The target is the Regulator of ribonuclease activity B domain-containing protein from Armatimonadota, possibly just one domain of it.

Target sequence: MRVDDWAALQYMLDSGVSPDVVCPFEHFLYFDDARLAGFAALALQDAGYQTEVEPATGGGWLLVVYAYHCPRASELERRIEFLERTAESFGGEYDGWGVPVKR

Starting minibinder: MDEIKKKALEIIKELEEKSGELPYLSSRIIGALIAYFEGGESSESVKKKIEKLRRHPKNPTFSAVANLLEILIKNS

In silico complex, binder last:
Amino acid sequence: MRVDDWAALQYMLDSGVSPDVVCPFEHFLYFDDARLAGFAALALQDAGYQTEVEPATGGGWLLVVYAYHCPRASELERRIEFLERTAESFGGEYDGWGVPVKR
Amino acid sequence: MDEIKKKALEIIKELEEKSGELPYLSSRIIGALIAYFEGGESSESVKKKIEKLRRHPKNPTFSAVANLLEILIKNS
């Protein structure tokens, strides 16, 4: 995991988010072409992820991938690595993750 | 915790105080803040990270941090 990922995860935990609570992580993949985004979305659905595809601000296509798991490094790292490879395989770019959290 | 990370997280804490709840947490938001504090006031790399934050308009936290960083870079 990158420094950014570690810092974000640490802030969640230090802010009182339980490491035993399932969180709705969102991952952002960008593609130049709607068909590429669609093919990636189908592959991720086959792998068990919920996905949304929409036009990206400023051009291109955004694929949002939902991953539900505890805020633990091993869970998060596994998804990041898989989604980075998936984005690359379909000619896209992985551009991080976000999570709407409550304590 | 390293001093640069501490400064970046202080910005996140300020956002939380203004909104009354934990802000939308993102690896790229924190990464852009860290890059700025590492010496990014003249860095094209930080400007590129700001542009990428603006591609995430679904949550207002992305644009708020992008706007803040643009102000900080222009005034440094």

All structures and effects described here were predicted computationally and judged at the binding interface, rather than measured.

## Trial 1: position 49

Changing K to R at position 49, in the binder's third helix, was predicted to tighten binding. The lysine had no consistent partner, whereas the arginine formed a salt bridge with target D4. Its longer reach probably made that pairing possible, and the gain apparently outweighed sitting near the positive charge of target R2. This design became the parent.

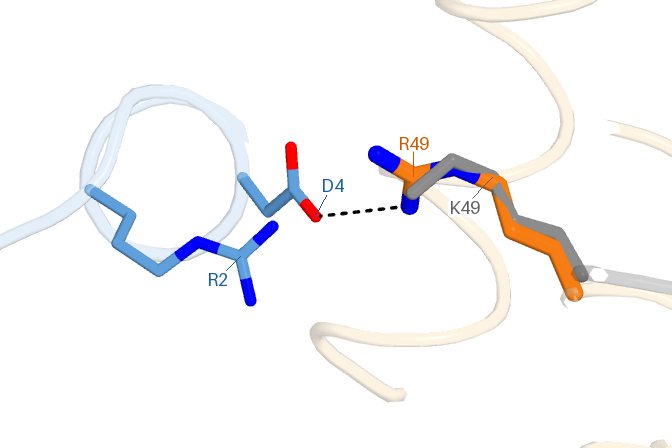
K to R at position 49, with the old side chain in gray, the new one in orange, and target R2 and D4 in blue. The close-ups each come from a single predicted structure, whose polar contacts are dashed; the text goes by what most predictions agree on, which may be fewer bonds.

## Trial 2: positions 26, 55 and 62

Combining S to V at position 26, R to F at position 55 and F to Y at position 62 was expected to hurt badly. The variant could not be placed reliably on the target, so its contacts are unknown. In the parent, binder R55 formed salt bridges with target E93 and D95. Phenylalanine cannot do that, making it a plausible but unproven cause.

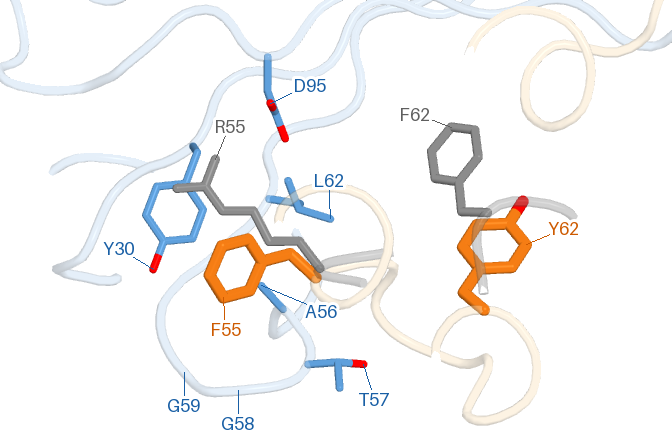
R to F at position 55 and F to Y at position 62, overlaid on the parent's pose, with target Y30, T57, L62 and D95 among the residues shown.

## Trial 3: positions 9 and 23

With L to F at position 9 and P to L at position 23, the design was expected to be a stronger binder. In the binder's first helix, L9 had touched target Y11 and D14, while the new ring lay against A7, Q10 and Y11. Loop position 23 lost its backbone hydrogen bond to target V101, although binder L22 and L25 gained packing there. Better nonpolar coverage may explain the result, but neither change was tested alone. Both were kept.

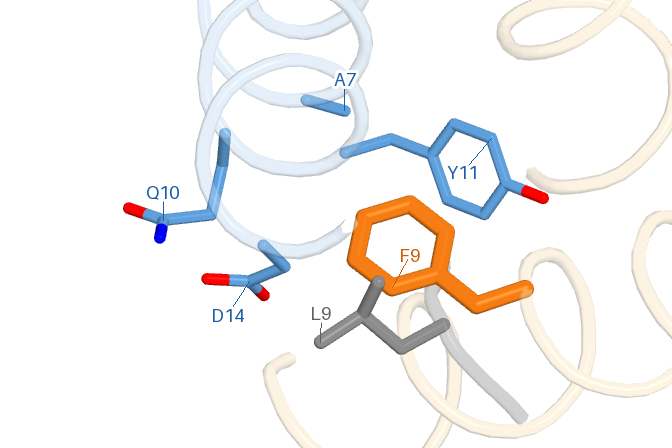
L to F at position 9, beside target A7, Q10, Y11 and D14.

## Trial 4: positions 22 and 57

Two loop changes, L to D at position 22 and P to N at position 57, were together expected to enhance affinity. The proline had rested on target E54 and L62. Asparagine instead hydrogen bonded to target T57 and the backbone of P55, using an amide that proline lacks. Position 22 traded contact with target V101 and R103 for K102.

Nearby, binder L23 regained the backbone bond to target V101, and binder K58 paired with target E52. Either loop could have supplied the benefit, and both changes were carried forward.

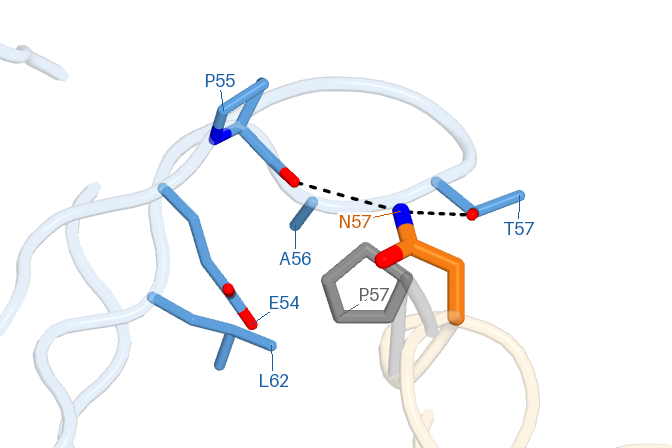
P to N at position 57, with target E54, P55, A56, T57 and L62.

## Trial 5: position 16

For E to L at position 16, in the first helix, the predicted effect was negative. The glutamate only grazed target Y11 and R103, and leucine only grazed R103. Packing was also lost between binder I12 and target Y11, and between binder L25 and target V99, so the cost may have been indirect. The parent kept E16.

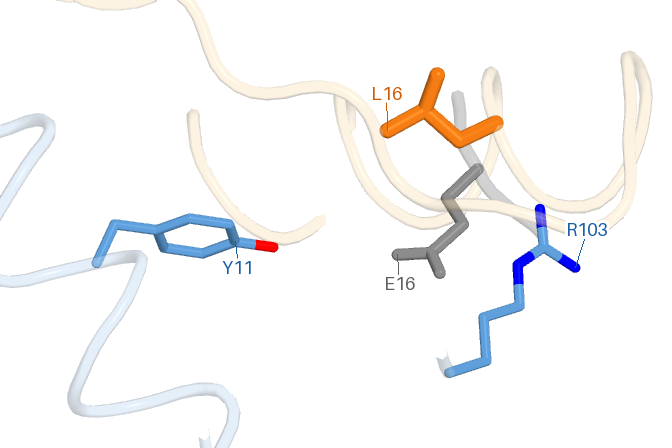
E to L at position 16, near target Y11 and R103.

## Trial 6: position 55

Changing R to Q at position 55, in the third helix, was expected to reduce affinity. Glutamine preserved the packing on target Y30 and the backbone hydrogen bond with T57, but lost the salt bridges to E93 and D95. Because the change came alone, it suggests that this acidic patch prefers a positive charge to a merely polar group. The arginine stayed.

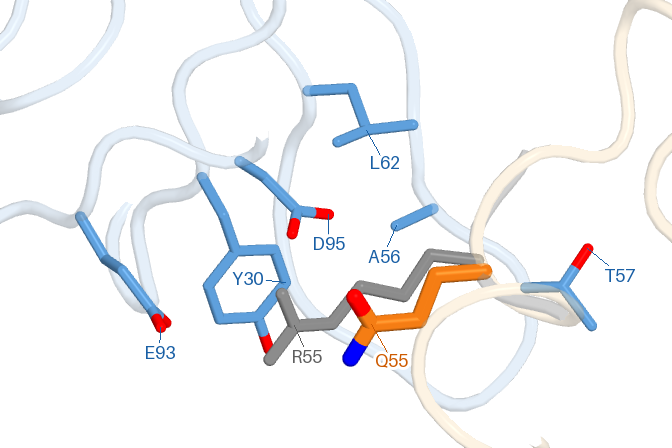
R to Q at position 55, with target Y30, A56, T57, L62, E93 and D95.

## Trial 7: positions 12, 16 and 24

A variant with I to A at position 12, E to Q at position 16 and Y to E at position 24 was predicted to bind much more weakly. On the binder's strand, Y24 had hydrogen bonded to target E26 and covered F28, G98, V99 and P100. Glutamate gave this up and put a negative charge beside E26, probably adding repulsion. Binder A12 also lost contact with target Y11, though Q16 gained a hydrogen bond to it. None of these changes was kept.

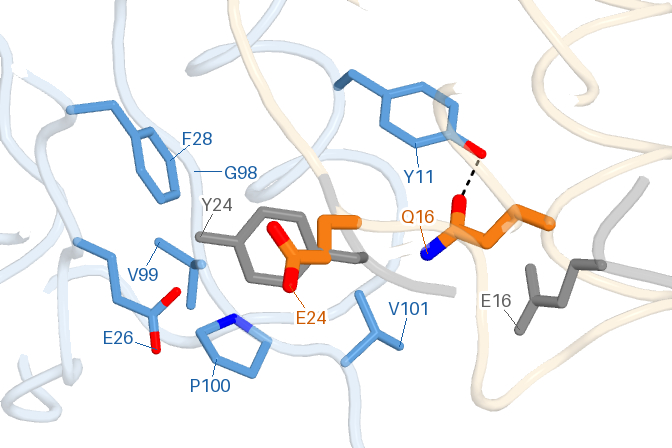
Y to E at position 24 and E to Q at position 16, with target Y11, E26, F28 and G98 through V101.

## Trial 8: positions 28 and 56

Pairing R to E at position 28 with H to G at position 56 had a strongly negative predicted effect. In the binder's second helix, E28 gained a salt bridge with target R2, but sat near acidic D4 and lost the hydrogen bond to the Y94 backbone. Glycine removed the histidine's packing on target F28 and L62 and its hydrogen bond to D95. Binder R55 and N57 also lost their bonds to target T57, perhaps because the loop loosened. The parent was retained.

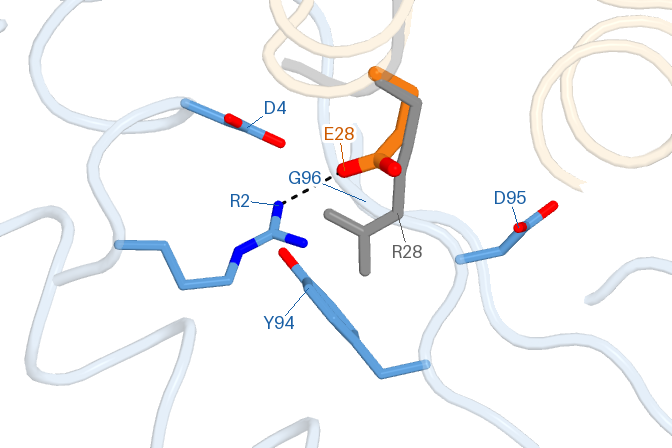
R to E at position 28, with target R2, D4, Y94, D95 and G96.

## Trial 9: positions 5 and 42

Changing K to S at position 5 and S to D at position 42 left predicted affinity about the same. The lysine had leaned on target A7, which serine scarcely reached, so that contact seems to matter little. Loop position 42 had no lasting contact in either form. The parent did not change.

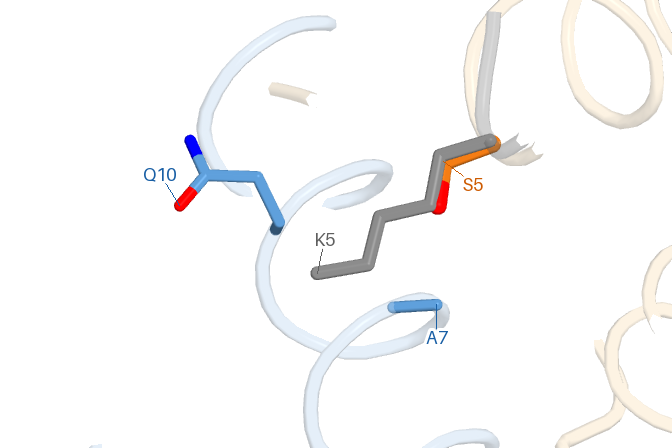
K to S at position 5, near target A7 and Q10.

## Trial 10: positions 9 and 24

With F to L at position 9 and Y to R at position 24, the design was expected to be a far weaker binder. Arginine formed a salt bridge with target E26 and still touched P100, but no longer covered F28, G98 or V99. Leucine kept target Y11 and lost A7. A matching charge apparently could not make up for removing both aromatic rings, and the variant was dropped.

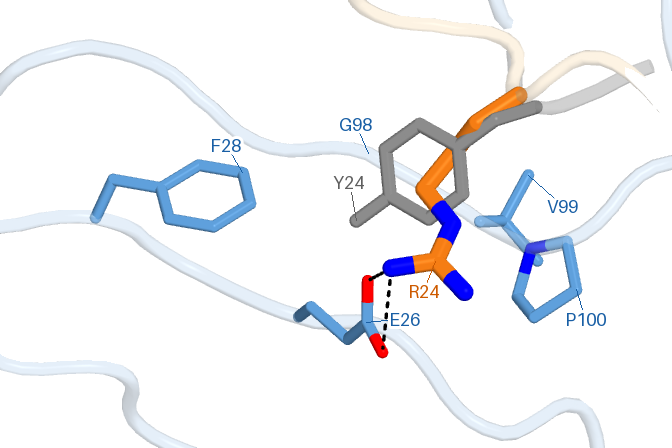
Y to R at position 24, with target E26, F28, G98, V99 and P100.

## Trial 11: positions 49 and 56

Together, R to L at position 49 and H to E at position 56 were expected to reduce affinity sharply. Leucine erased the salt bridge to target D4. Glutamate still touched target F28 but lost L62 and the hydrogen bond to D95, an unlikely partner for another acid. Both changes made the binder more negative against an acidic surface, which may explain the loss. Neither was adopted.

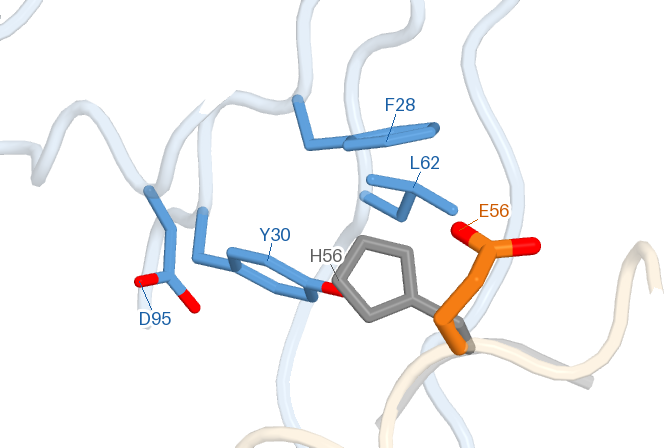
H to E at position 56, with target F28, Y30, L62 and D95.

## Trial 12: positions 30 and 57

The combination of I to Y at position 30 and N to H at position 57 was expected to hurt considerably. In the second helix, binder I30 had fitted against target A7, A8 and Y11. Tyrosine kept these and added D4, but binder L25 and R28 lost packing on target V99 and G96, respectively, possibly through crowding. Histidine held the hydrogen bond to target T57 but not the one to the P55 backbone. The parent stood.

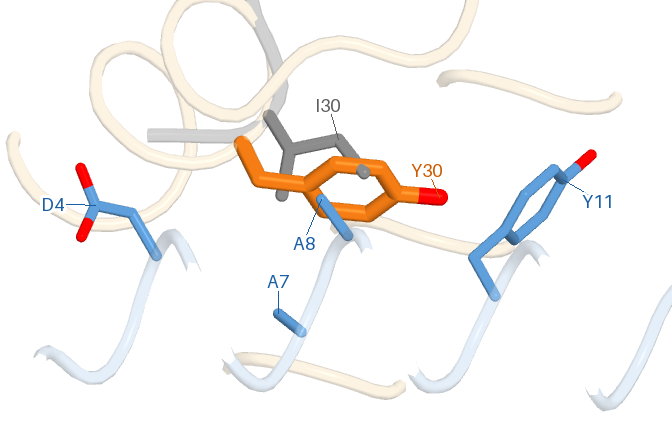
I to Y at position 30, against target D4, A7, A8 and Y11.

## Trial 13: positions 24, 25 and 28

Changing Y to G at position 24, L to F at position 25 and R to Y at position 28 gave much weaker predicted binding. Glycine stripped away the ring's packing and its hydrogen bond to target E26. Binder F25 reached further, to target S15, V17, V101 and R103, while neighboring binder L23 lost its backbone bond to V101. Binder Y28 bonded to the backbone of target D95 but carried no positive charge. Losing Y24 is a likely contributor, though the changes cannot be separated. All were discarded.

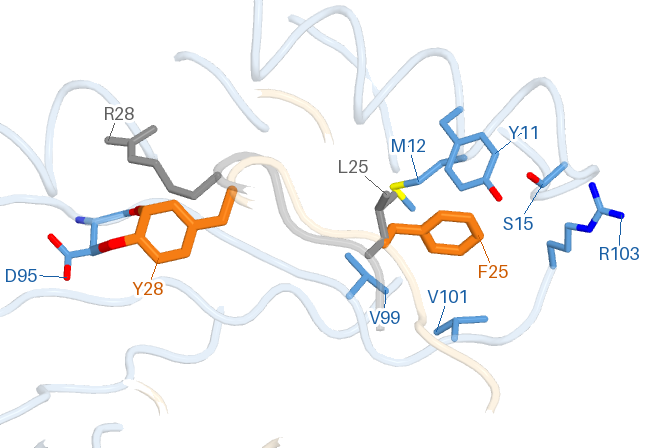
L to F at position 25 and R to Y at position 28, with target Y11, M12, S15, D95, V99, V101 and R103.

## Trial 14: positions 25, 58 and 73

A variant with L to I at position 25, K to R at position 58 and I to L at position 73 was predicted to bind more tightly. Binder I25 kept target Y11, M12 and the backbone bond to V99, and exchanged packing on V99 for A8, W97 and V101. Isoleucine's branching near the backbone generally suits a strand.

In the binder's loop, R58 kept the salt bridge to target E52, added one to E54, touched V64 and hydrogen bonded to Y66. Position 73 made no persistent contact, so the other two changes are the likelier contributors. All three passed into the new parent.

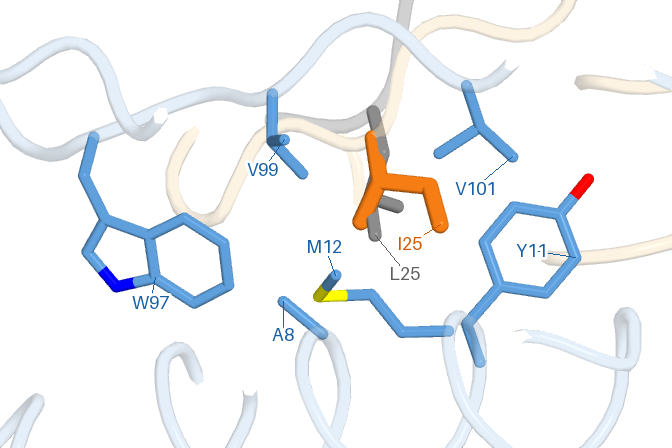
L to I at position 25, among target A8, Y11, M12, W97, V99 and V101.

## Trial 15: positions 24 and 30

For Y to T at position 24 with I to W at position 30, the predicted effect was strongly negative. Threonine retained only target G98, losing V99, P100 and the hydrogen bond to E26. Tryptophan met the same target residues as isoleucine, A7, A8 and Y11, so its bulk seems to have offered little in return. The variant was set aside.

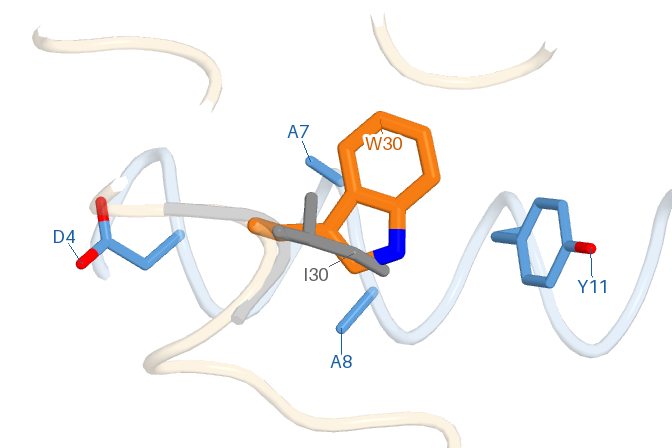
I to W at position 30, with target D4, A7, A8 and Y11.

## Trial 16: positions 26 and 54

Changing S to H at position 26 and R to H at position 54 was expected to give a weaker binder. On the binder's strand, serine had only brushed the target, whereas histidine packed against target F28, G96, W97 and G98. Position 54 stayed in marginal contact with target T57. The contacts do not readily explain this result, and the parent was kept.

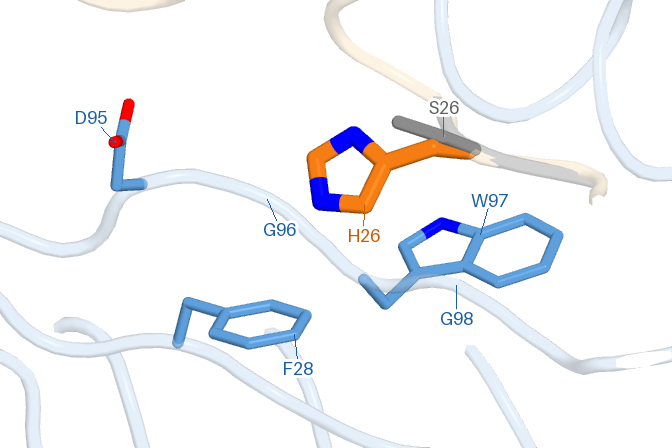
S to H at position 26, with target F28 and D95 through G98.

## Trial 17: positions 59, 62 and 63

The predicted effect of N to R at position 59, F to Y at position 62 and S to K at position 63 was roughly neutral. These positions, in a loop and the fourth helix, had no regular partners in the parent. Afterward, binder R59 and Y62 merely skimmed target P100 and F28, respectively, and K63 remained unengaged. Extra positive charge seems to do little without an acid to pair with. The changes were not kept.

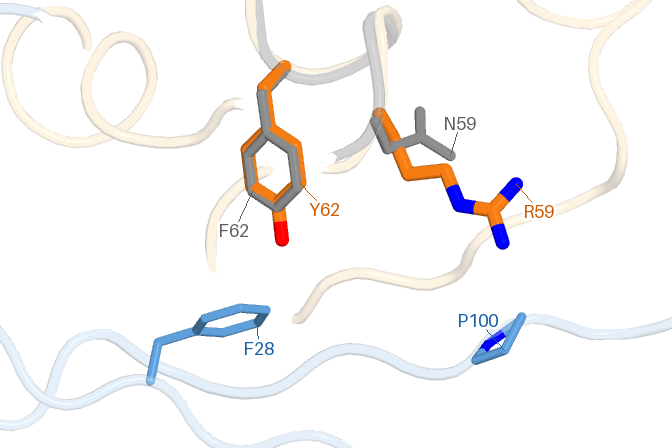
N to R at position 59 and F to Y at position 62, near target F28 and P100.

## What this target wants

The best design came from trial 14 and also carried the changes from trials 1, 3 and 4. It was predicted to bind far more tightly than the start, with a confidently modelled interface.

Final sequence: MDEIKKKAFEIIKELEEKSGEDLYISSRIIGALIAYFEGGESSESVKKRIEKLRRHNRNPTFSAVANLLEILLKNS

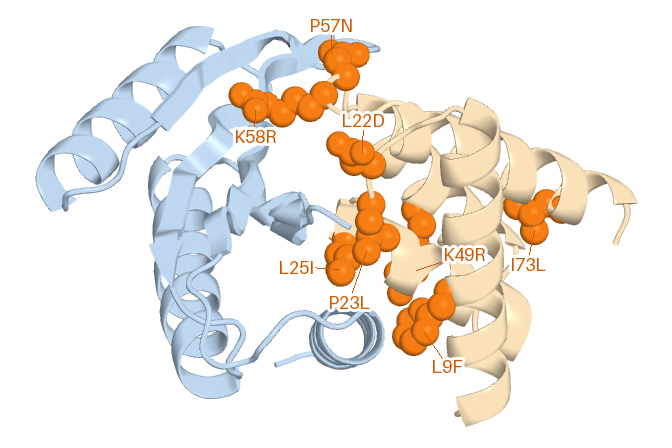
The final complex, with the target in pale blue, the binder in pale orange and side chains that differ from the start as orange spheres.

The predictions favor a binder that pairs its backbone with the target's strand, joining binder positions 23, 25 and 27 to target V101, V99 and W97. On that segment they favor tyrosine at 24, which combines flat packing with a hydrogen bond to target E26, and a branched aliphatic residue such as isoleucine at 25. Binder F9, I12 and I30 supply nonpolar cover for the target helix around A7, A8 and Y11.

Around this core, the predictions favor positive side chains that reach specific acids: binder R49 for target D4, R55 for E93 and D95, and R58 for E52 and E54. Single changes support the first two. In the binder's loop, they favor histidine at 56, for packing and a hydrogen bond to target D95, and asparagine at 57, for hydrogen bonds to target P55 and T57.

The predictions argue against replacing binder Y24, placing acids at 24, 28 or 56, putting large aromatics at 25 or 30, or enlarging S26, although each of these warnings rests on combined changes. Leucine at 16 was disfavored on its own. Side chains that simply touched more of the target did not reliably improve predicted binding.